The target is a cysteine dioxygenase family protein from Kordiimonadales.

Target sequence: MPRDTIFLQTSLSDFIVRLTAALDADGSTPKDTVAALMRDMIDEIDLAPHLTSPANDCGYSRNIVHTDPKGRFSVLAIEWLPGAMTAIHGHRAWGCVGVAEGTIGCDMFELVNEETHQVRLSDFIEAGKGAIAAVDPKPCGIHRLYNRGTSRAVTLHVYGIDLSTDPCCINVPYHF

Starting minibinder sequence: MAFQIIGPLARAYVEPDDRRPDGPWYRVTFEYADGRTLAVYTPSAERLDEVLAEFRRERARAERRARRR

Predicted starting complex, target first:
Amino acid sequence: MPRDTIFLQTSLSDFIVRLTAALDADGSTPKDTVAALMRDMIDEIDLAPHLTSPANDCGYSRNIVHTDPKGRFSVLAIEWLPGAMTAIHGHRAWGCVGVAEGTIGCDMFELVNEETHQVRLSDFIEAGKGAIAAVDPKPCGIHRLYNRGTSRAVTLHVYGIDLSTDPCCINVPYHF
Amino acid sequence: MAFQIIGPLARAYVEPDDRRPDGPWYRVTFEYADGRTLAVYTPSAERLDEVLAEFRRERARAERRARRR
Repeated sequence: MPRDTIFLQTSLSDFIVRLTAALDADGSTPKDTVAALMRDMIDEIDLAPHLTSPANDCGYSRNIVHTDPKGRFSVLAIEWLPGAMTAIHGHRAWGCVGVAEGTIGCDMFELVNEETHQVRLSDFIEAGKGAIAAVDPKPCGIHRLYNRGTSRAVTLHVYGIDLSTDPCCINVPYHF
Repeated sequence: MAFQIIGPLARAYVEPDDRRPDGPWYRVTFEYADGRTLAVYTPSAERLDEVLAEFRRERARAERRARRR
């Protein structure tokens, strides 16, 4: 029986290969290395084939694109319908976010009370296509993402954890 | 979290923004030569200086990394 295996080379698959290779190397700042790679490639990466999950009640969908077999990172694509908004949250792991389509709003918060997880709004951002950010774990990097526009937005995410085993790592709740 | 866009900056400007009821806000808009934009909203002059300083630091870091490639 003949073997009919076809491997599709894409910019996203190339990004994942290069990301994996960079994290296999001994490096001191994986967050910064990932952010640099994302900056190089965000304009050529096509996330559309991976936007297969329905939007949740908050108007966005999380699509796991790749999970590192060694458990070091996860790659996600998020589709944001107009009006979509996350909860106020922090992470237990580092992250990198790139805007592939549309514009993403980001509220940034300062910690008011560490024990109760109370925060206050400090600044907010409107990040257009091609914008890249790195996120430090809690108690830093407390934020809320949203799409205030009239068309969808799409973002690429890399998190320094295996989200298939700990999906709440990137959704540690905070409140006013 | 400091968003950055890599590329030539066409202009940057500051203006008041009153669209949110929890204001007032200063909007710092960065427009890039290819038409891309980034805007940061901050509540005070002190935070405005901090926003601009952070933008310059992150841009310098990204440019240093690009040259090492």

All structures and binding changes here are computed predictions, not measurements.

Candidate 1. How would mutating the binder's Asp22 to Glu change engagement with the target? This loop aspartate only grazes the target's Leu121.

Result: Predicted engagement strengthens, and this becomes the running best. Glu22 rests against Leu121, probably because its extra methylene adds reach while keeping the charge.

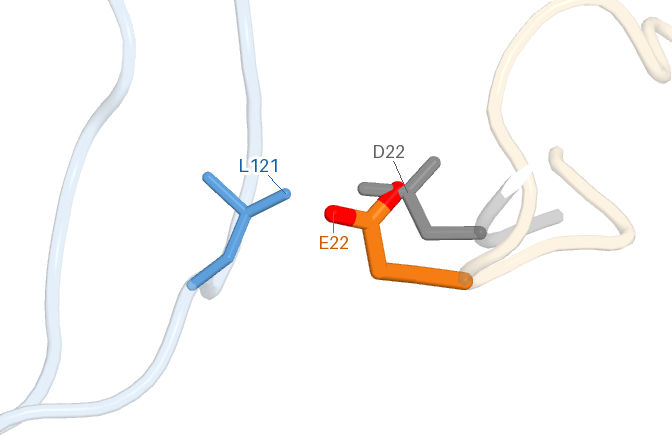
Asp22 to Glu beside the target's Leu121, with the old side chain gray, the new one orange and target residues blue. Dashes in these pictures mark polar contacts in a single prediction; a bond that most other predictions lack is treated as absent in the text.

Candidate 2. Is mutating the binder's Trp25 to His harmful or helpful? From the second strand, the tryptophan lies against the target's Leu121, Ser122 and Phe124.

Result: Very harmful, the prediction suggests, so Trp25 stays. Of those partners, His25 keeps only Phe124. The smaller ring probably covers too little of this patch, despite new contacts from the binder's Phe3 and Gln4.

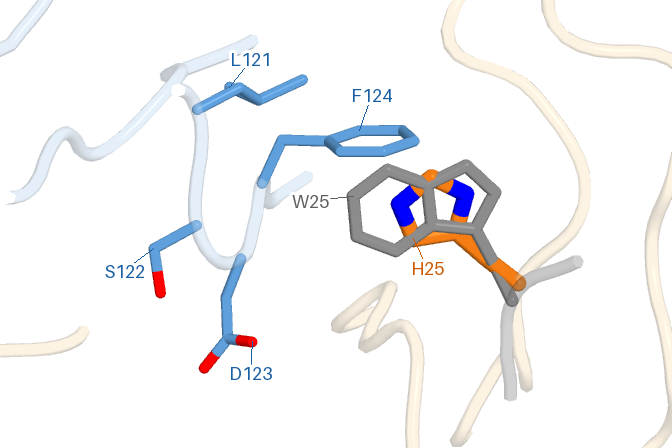
Trp25 to His, with the target's Leu121, Ser122, Asp123 and Phe124.

Candidate 3. Is binding worse or better with the binder's Arg27 changed to His? This second-strand arginine forms a salt bridge with the target's Glu126.

Result: Far worse, as modelled, and the mutation is dropped. His27 makes no lasting target contact, and the binder's Glu22 leaves Leu121. Histidine is likely too short and too rarely charged to replace arginine.

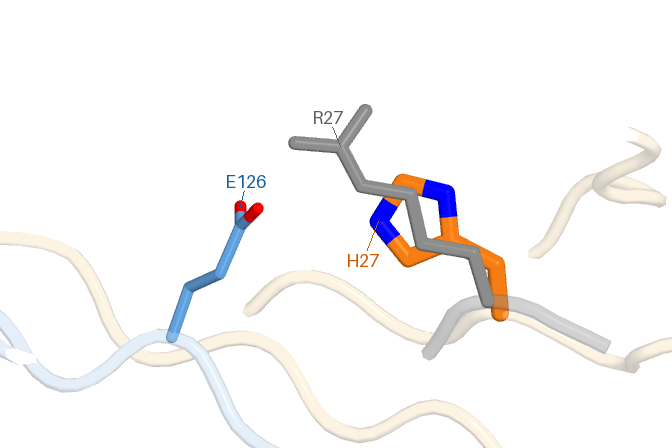
Arg27 to His, with the target's Glu126.

Candidate 4. How would mutating the binder's Ile5 to Leu and Pro43 to Phe change engagement? Both sit in loops, Ile5 against the target's Ala131 and Pro43 just brushing its Ser122 and Asp123.

Result: Predicted engagement weakens greatly, and neither is kept. Leu5 touches Gly130 as well as Ala131, and Phe43 meets Ser122, but the binder's Glu22 and Arg36 lose their packing on Leu121 and Lys129. Either mutation might disturb the fit.

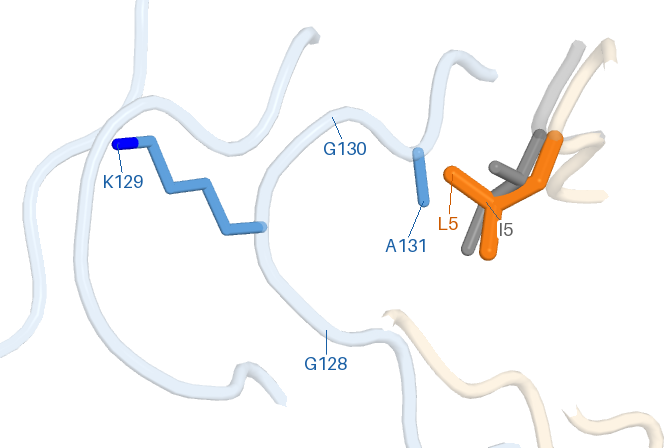
Ile5 to Leu, with the target's Gly128, Lys129, Gly130 and Ala131.

Candidate 5. Is mutating the binder's Ala39 to His harmful or helpful? This third-strand alanine shares a backbone hydrogen bond with the target's Glu126.

Result: Neither, by prediction, so the running best stands. His39 keeps the bond and leans on Glu126, while the binder's Glu58 gains a salt bridge with the target's Arg39. The backbone pairing may matter more here than the side chain.

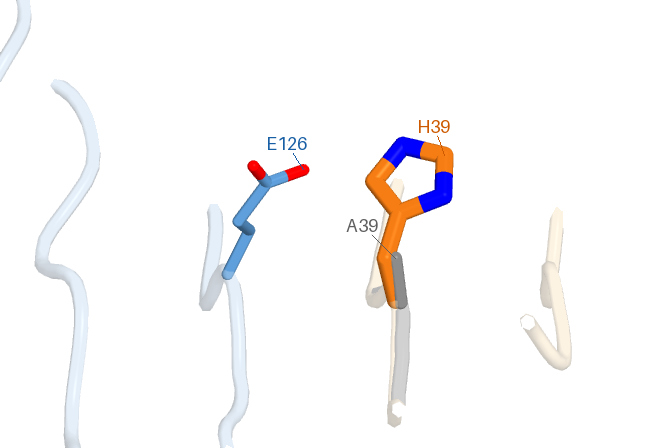
Ala39 to His, with the target's Glu126.

Candidate 6. Is binding worse or better with the binder's Tyr41 changed to Val? This third-strand tyrosine pairs with the backbone of the target's Phe124, lies against Phe124 and Glu126, and hydrogen-bonds to Glu126.

Result: Neither; predicted binding is about the same, and Tyr41 stays. Val41 holds on to Phe124 but gives up Glu126, suggesting that the tyrosine's bond to the glutamate is dispensable.

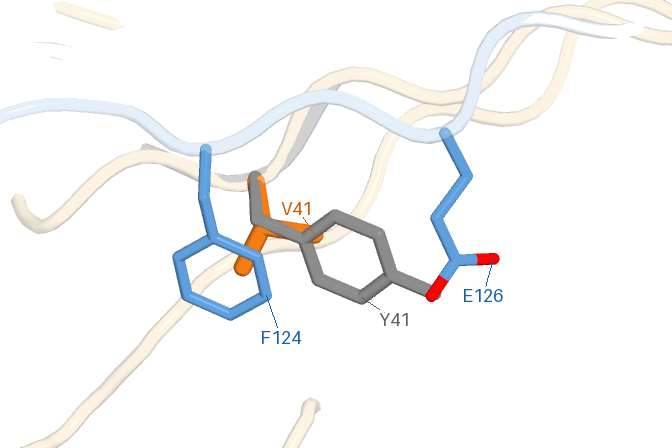
Tyr41 to Val, with the target's Phe124 and Glu126.

Candidate 7. How would mutating the binder's Met1 to Tyr and Arg47 to Asn change engagement? Met1 nestles against the target's Cys106, Ala133, Val135 and His143, while Arg47, in the helix, touches and salt-bridges Asp123.

Result: Predicted engagement weakens, and the pair is dropped. Tyr1 adds Met108 and Ala134 to the methionine's partners, but Asn47 loses Asp123. The missing charge pair may outweigh the broader packing, though neither mutation is tested alone.

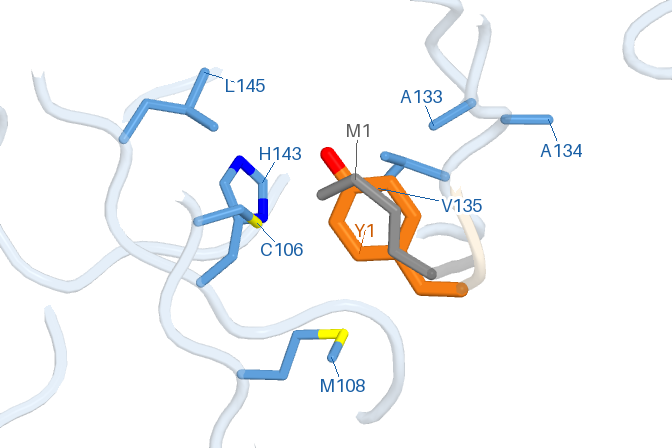
Met1 to Tyr, with the target's Cys106, Met108, Ala133, Ala134, Val135, His143 and Leu145.

Candidate 8. Is mutating the binder's Tyr41 to Met harmful or helpful? The tyrosine still touches and hydrogen-bonds to the target's Phe124 and Glu126.

Result: Helpful, according to the prediction, and Met41 joins Glu22 in the running best. It keeps the backbone bond and packs along Phe124, Ile125 and Glu126, while the binder's Met1 gains Met108. A flexible nonpolar chain seems to reach Ile125 where tyrosine and valine do not.

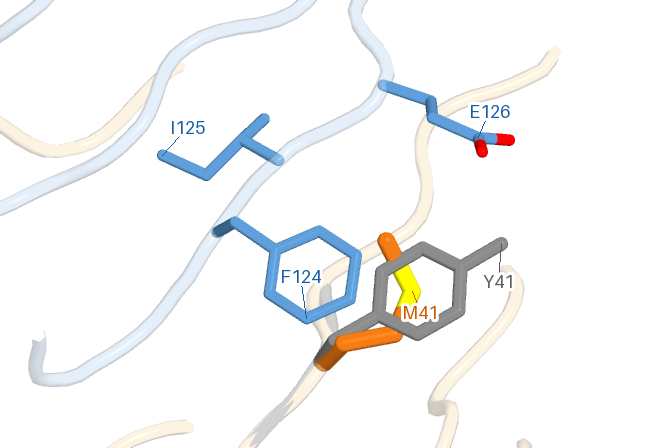
Tyr41 to Met, with the target's Phe124, Ile125 and Glu126.

Candidate 9. Is binding worse or better with the binder's Thr42 changed to Lys? In the running best, this third-strand threonine makes only faint contact with the target's Asp123.

Result: Worse, as computed, so Thr42 stays. Lys42 salt-bridges Asp123, but the binder's Arg47 loses its hold on that residue. The lysine probably displaces an existing partner instead of adding to it.

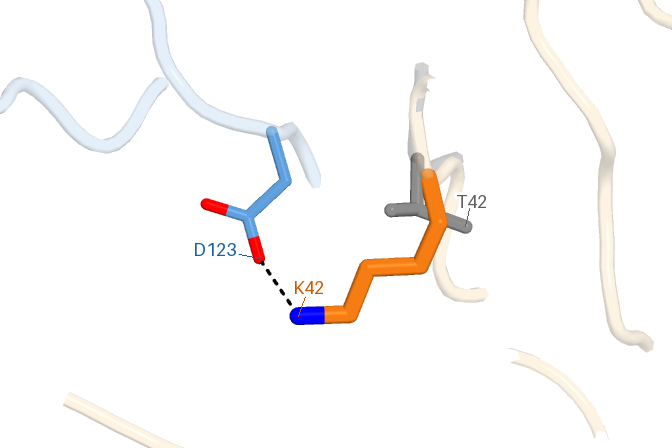
Thr42 to Lys, with the target's Asp123.

Candidate 10. How would mutating the binder's Gln4 to Tyr and Trp25 to His change engagement? Gln4, in the opening loop, bonds backbone to backbone with the target's Ile132, and Trp25 covers Leu121, Ser122 and Phe124.

Result: Predicted engagement strengthens, and both enter the running best. Tyr4 keeps the backbone bond, His25 touches Phe124 and hydrogen-bonds to the Ser122 backbone, and the binder's Pro43 settles against Ser122. His25 lacked that bond in candidate 2, so its value may depend on Tyr4 or Met41 being present. Neither new mutation can take sole credit.

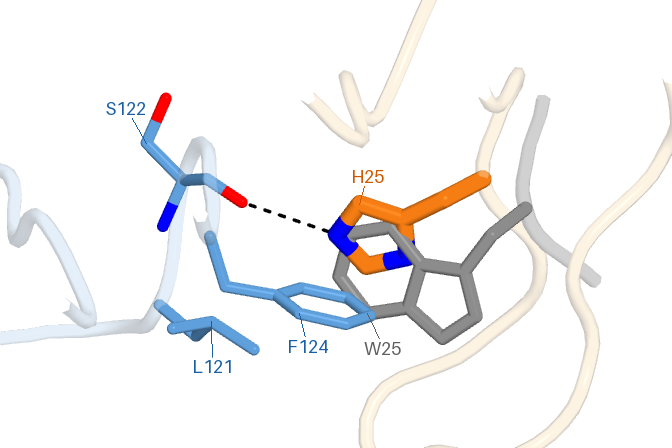
Trp25 to His, with the target's Leu121, Ser122 and Phe124.

Candidate 11. Is mutating the binder's Met41 back to Tyr harmful or helpful? The methionine spans the target's Phe124, Ile125 and Glu126.

Result: Harmful, in the prediction, so Met41 stays. Tyr41 regains its hydrogen bond to Glu126 but misses Ile125, and the binder's Arg19 loses a salt bridge with Glu126. Again, nonpolar packing seems the better use of this position.

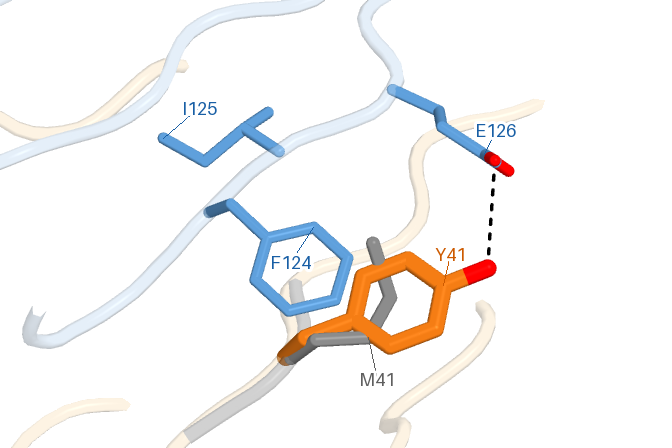
Met41 to Tyr, with the target's Phe124, Ile125 and Glu126.

Candidate 12. Is binding worse or better with the binder's Thr42 changed to Val? The threonine scarcely reaches the target's Asp123.

Result: Far worse, as modelled, and the mutation is dropped. Val42 has no stable target contact. The binder's Met1 loses Met108, Arg19 its bridge to Glu126, and His25 its bond to Ser122, although Phe3 and Tyr4 gain contacts. A small polar residue may suit this spot, but the local contacts do not explain so large a loss.

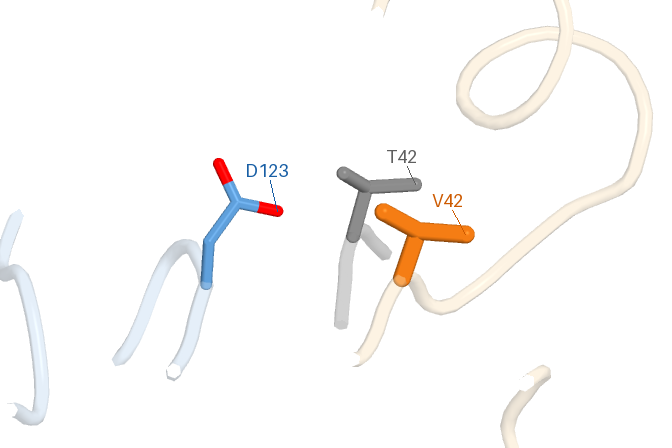
Thr42 to Val, with the target's Asp123.

Candidate 13. How would mutating the binder's Ala39 to Arg and Glu58 to Ser change engagement? Ala39 pairs with the backbone of the target's Glu126, and Glu58, in the helix, salt-bridges the target's Arg39.

Result: Predicted engagement weakens, and neither is kept. The new arginine keeps the backbone bond and salt-bridges Glu126, but the binder's Arg27 loses its own bridge there, and Ser58 no longer holds the target. Competition for Glu126, the lost helix contact or both could be responsible.

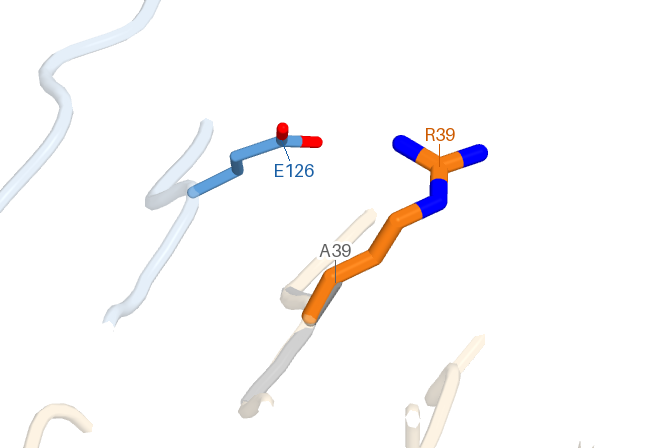
Ala39 to Arg, with the target's Glu126.

Candidate 14. Is mutating the binder's Val51 to Tyr harmful or helpful? This helix valine sits at the fringe of the target's Asp123.

Result: Very harmful, by prediction, so Val51 stays. Tyr51 touches and hydrogen-bonds to Asp123, yet the binder's Phe3 loses the target's Val97, Cys106 and Ala131. The bulky ring may shift the binder, sacrificing hydrophobic packing for polar contacts.

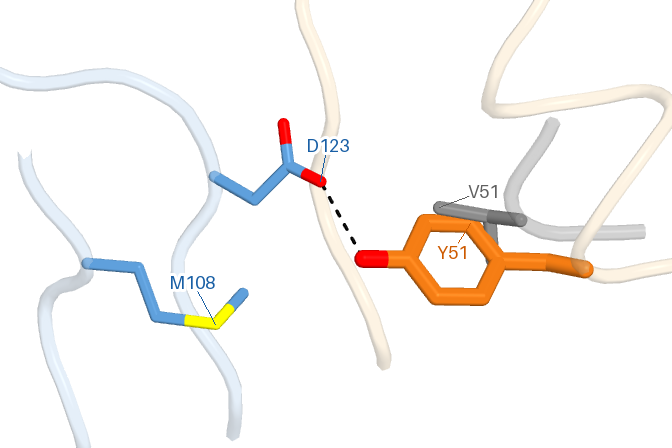
Val51 to Tyr, with the target's Met108 and Asp123.

Candidate 15. Is binding worse or better with the binder's Arg19 changed to Glu? This loop arginine salt-bridges the target's Glu126.

Result: Far worse, as computed, and Arg19 stays. Glu19 finds no steady partner, and the binder's Met1 and Phe3 lose Met108 and Val97. Reversing the charge likely turns attraction to Glu126 into repulsion.

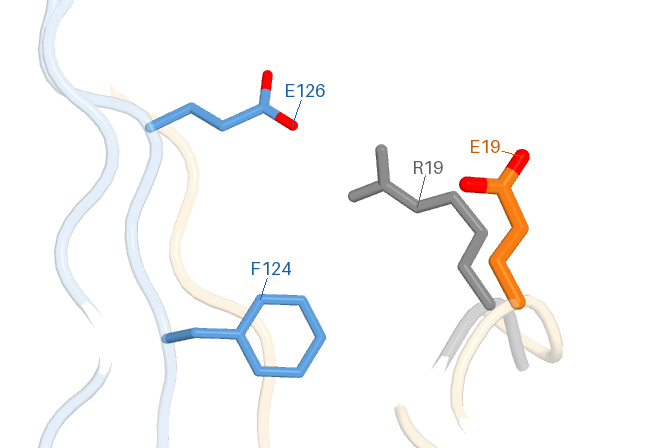
Arg19 to Glu, with the target's Phe124 and Glu126.

The overall best is candidate 10, carrying Gln4 to Tyr, Asp22 to Glu, Trp25 to His and Tyr41 to Met. Its predicted binding is far better than the starting design's, with a confidently modelled interface.

Final sequence: MAFYIIGPLARAYVEPDDRRPEGPHYRVTFEYADGRTLAVMTPSAERLDEVLAEFRRERARAERRARRR

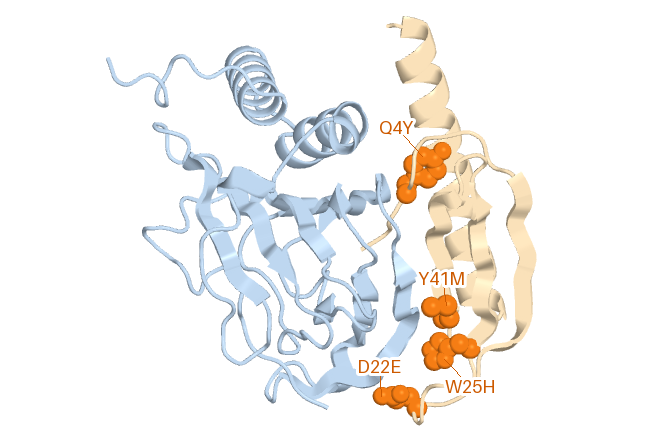
The final complex, with the target pale blue, the binder pale orange and side chains that differ from the start as orange spheres.

The predictions favor a binder that pairs its backbone with the target's strands, using Thr37, Ala39 and Met41 along Gly128, Glu126 and Phe124, and Tyr4 at Ile132. Nonpolar side chains complete the fit: the binder's Met1 and Phe3 cover the surface around the target's Met108, Ile125 and Ala133, and flexible Met41 reaches Ile125. Near the target's Leu121 and Ser122, the binder does well with Glu22, and with His25 when Tyr4 and Met41 accompany it.

The predictions also favor keeping the binder's Arg19 and Arg27 facing the target's Glu126, Arg47 facing Asp123, and Glu58 facing the target's Arg39. On the binder, they argue against replacing Thr42 with lysine or valine, putting a bulky ring at position 51, and adding positive residues that compete for an acid already paired.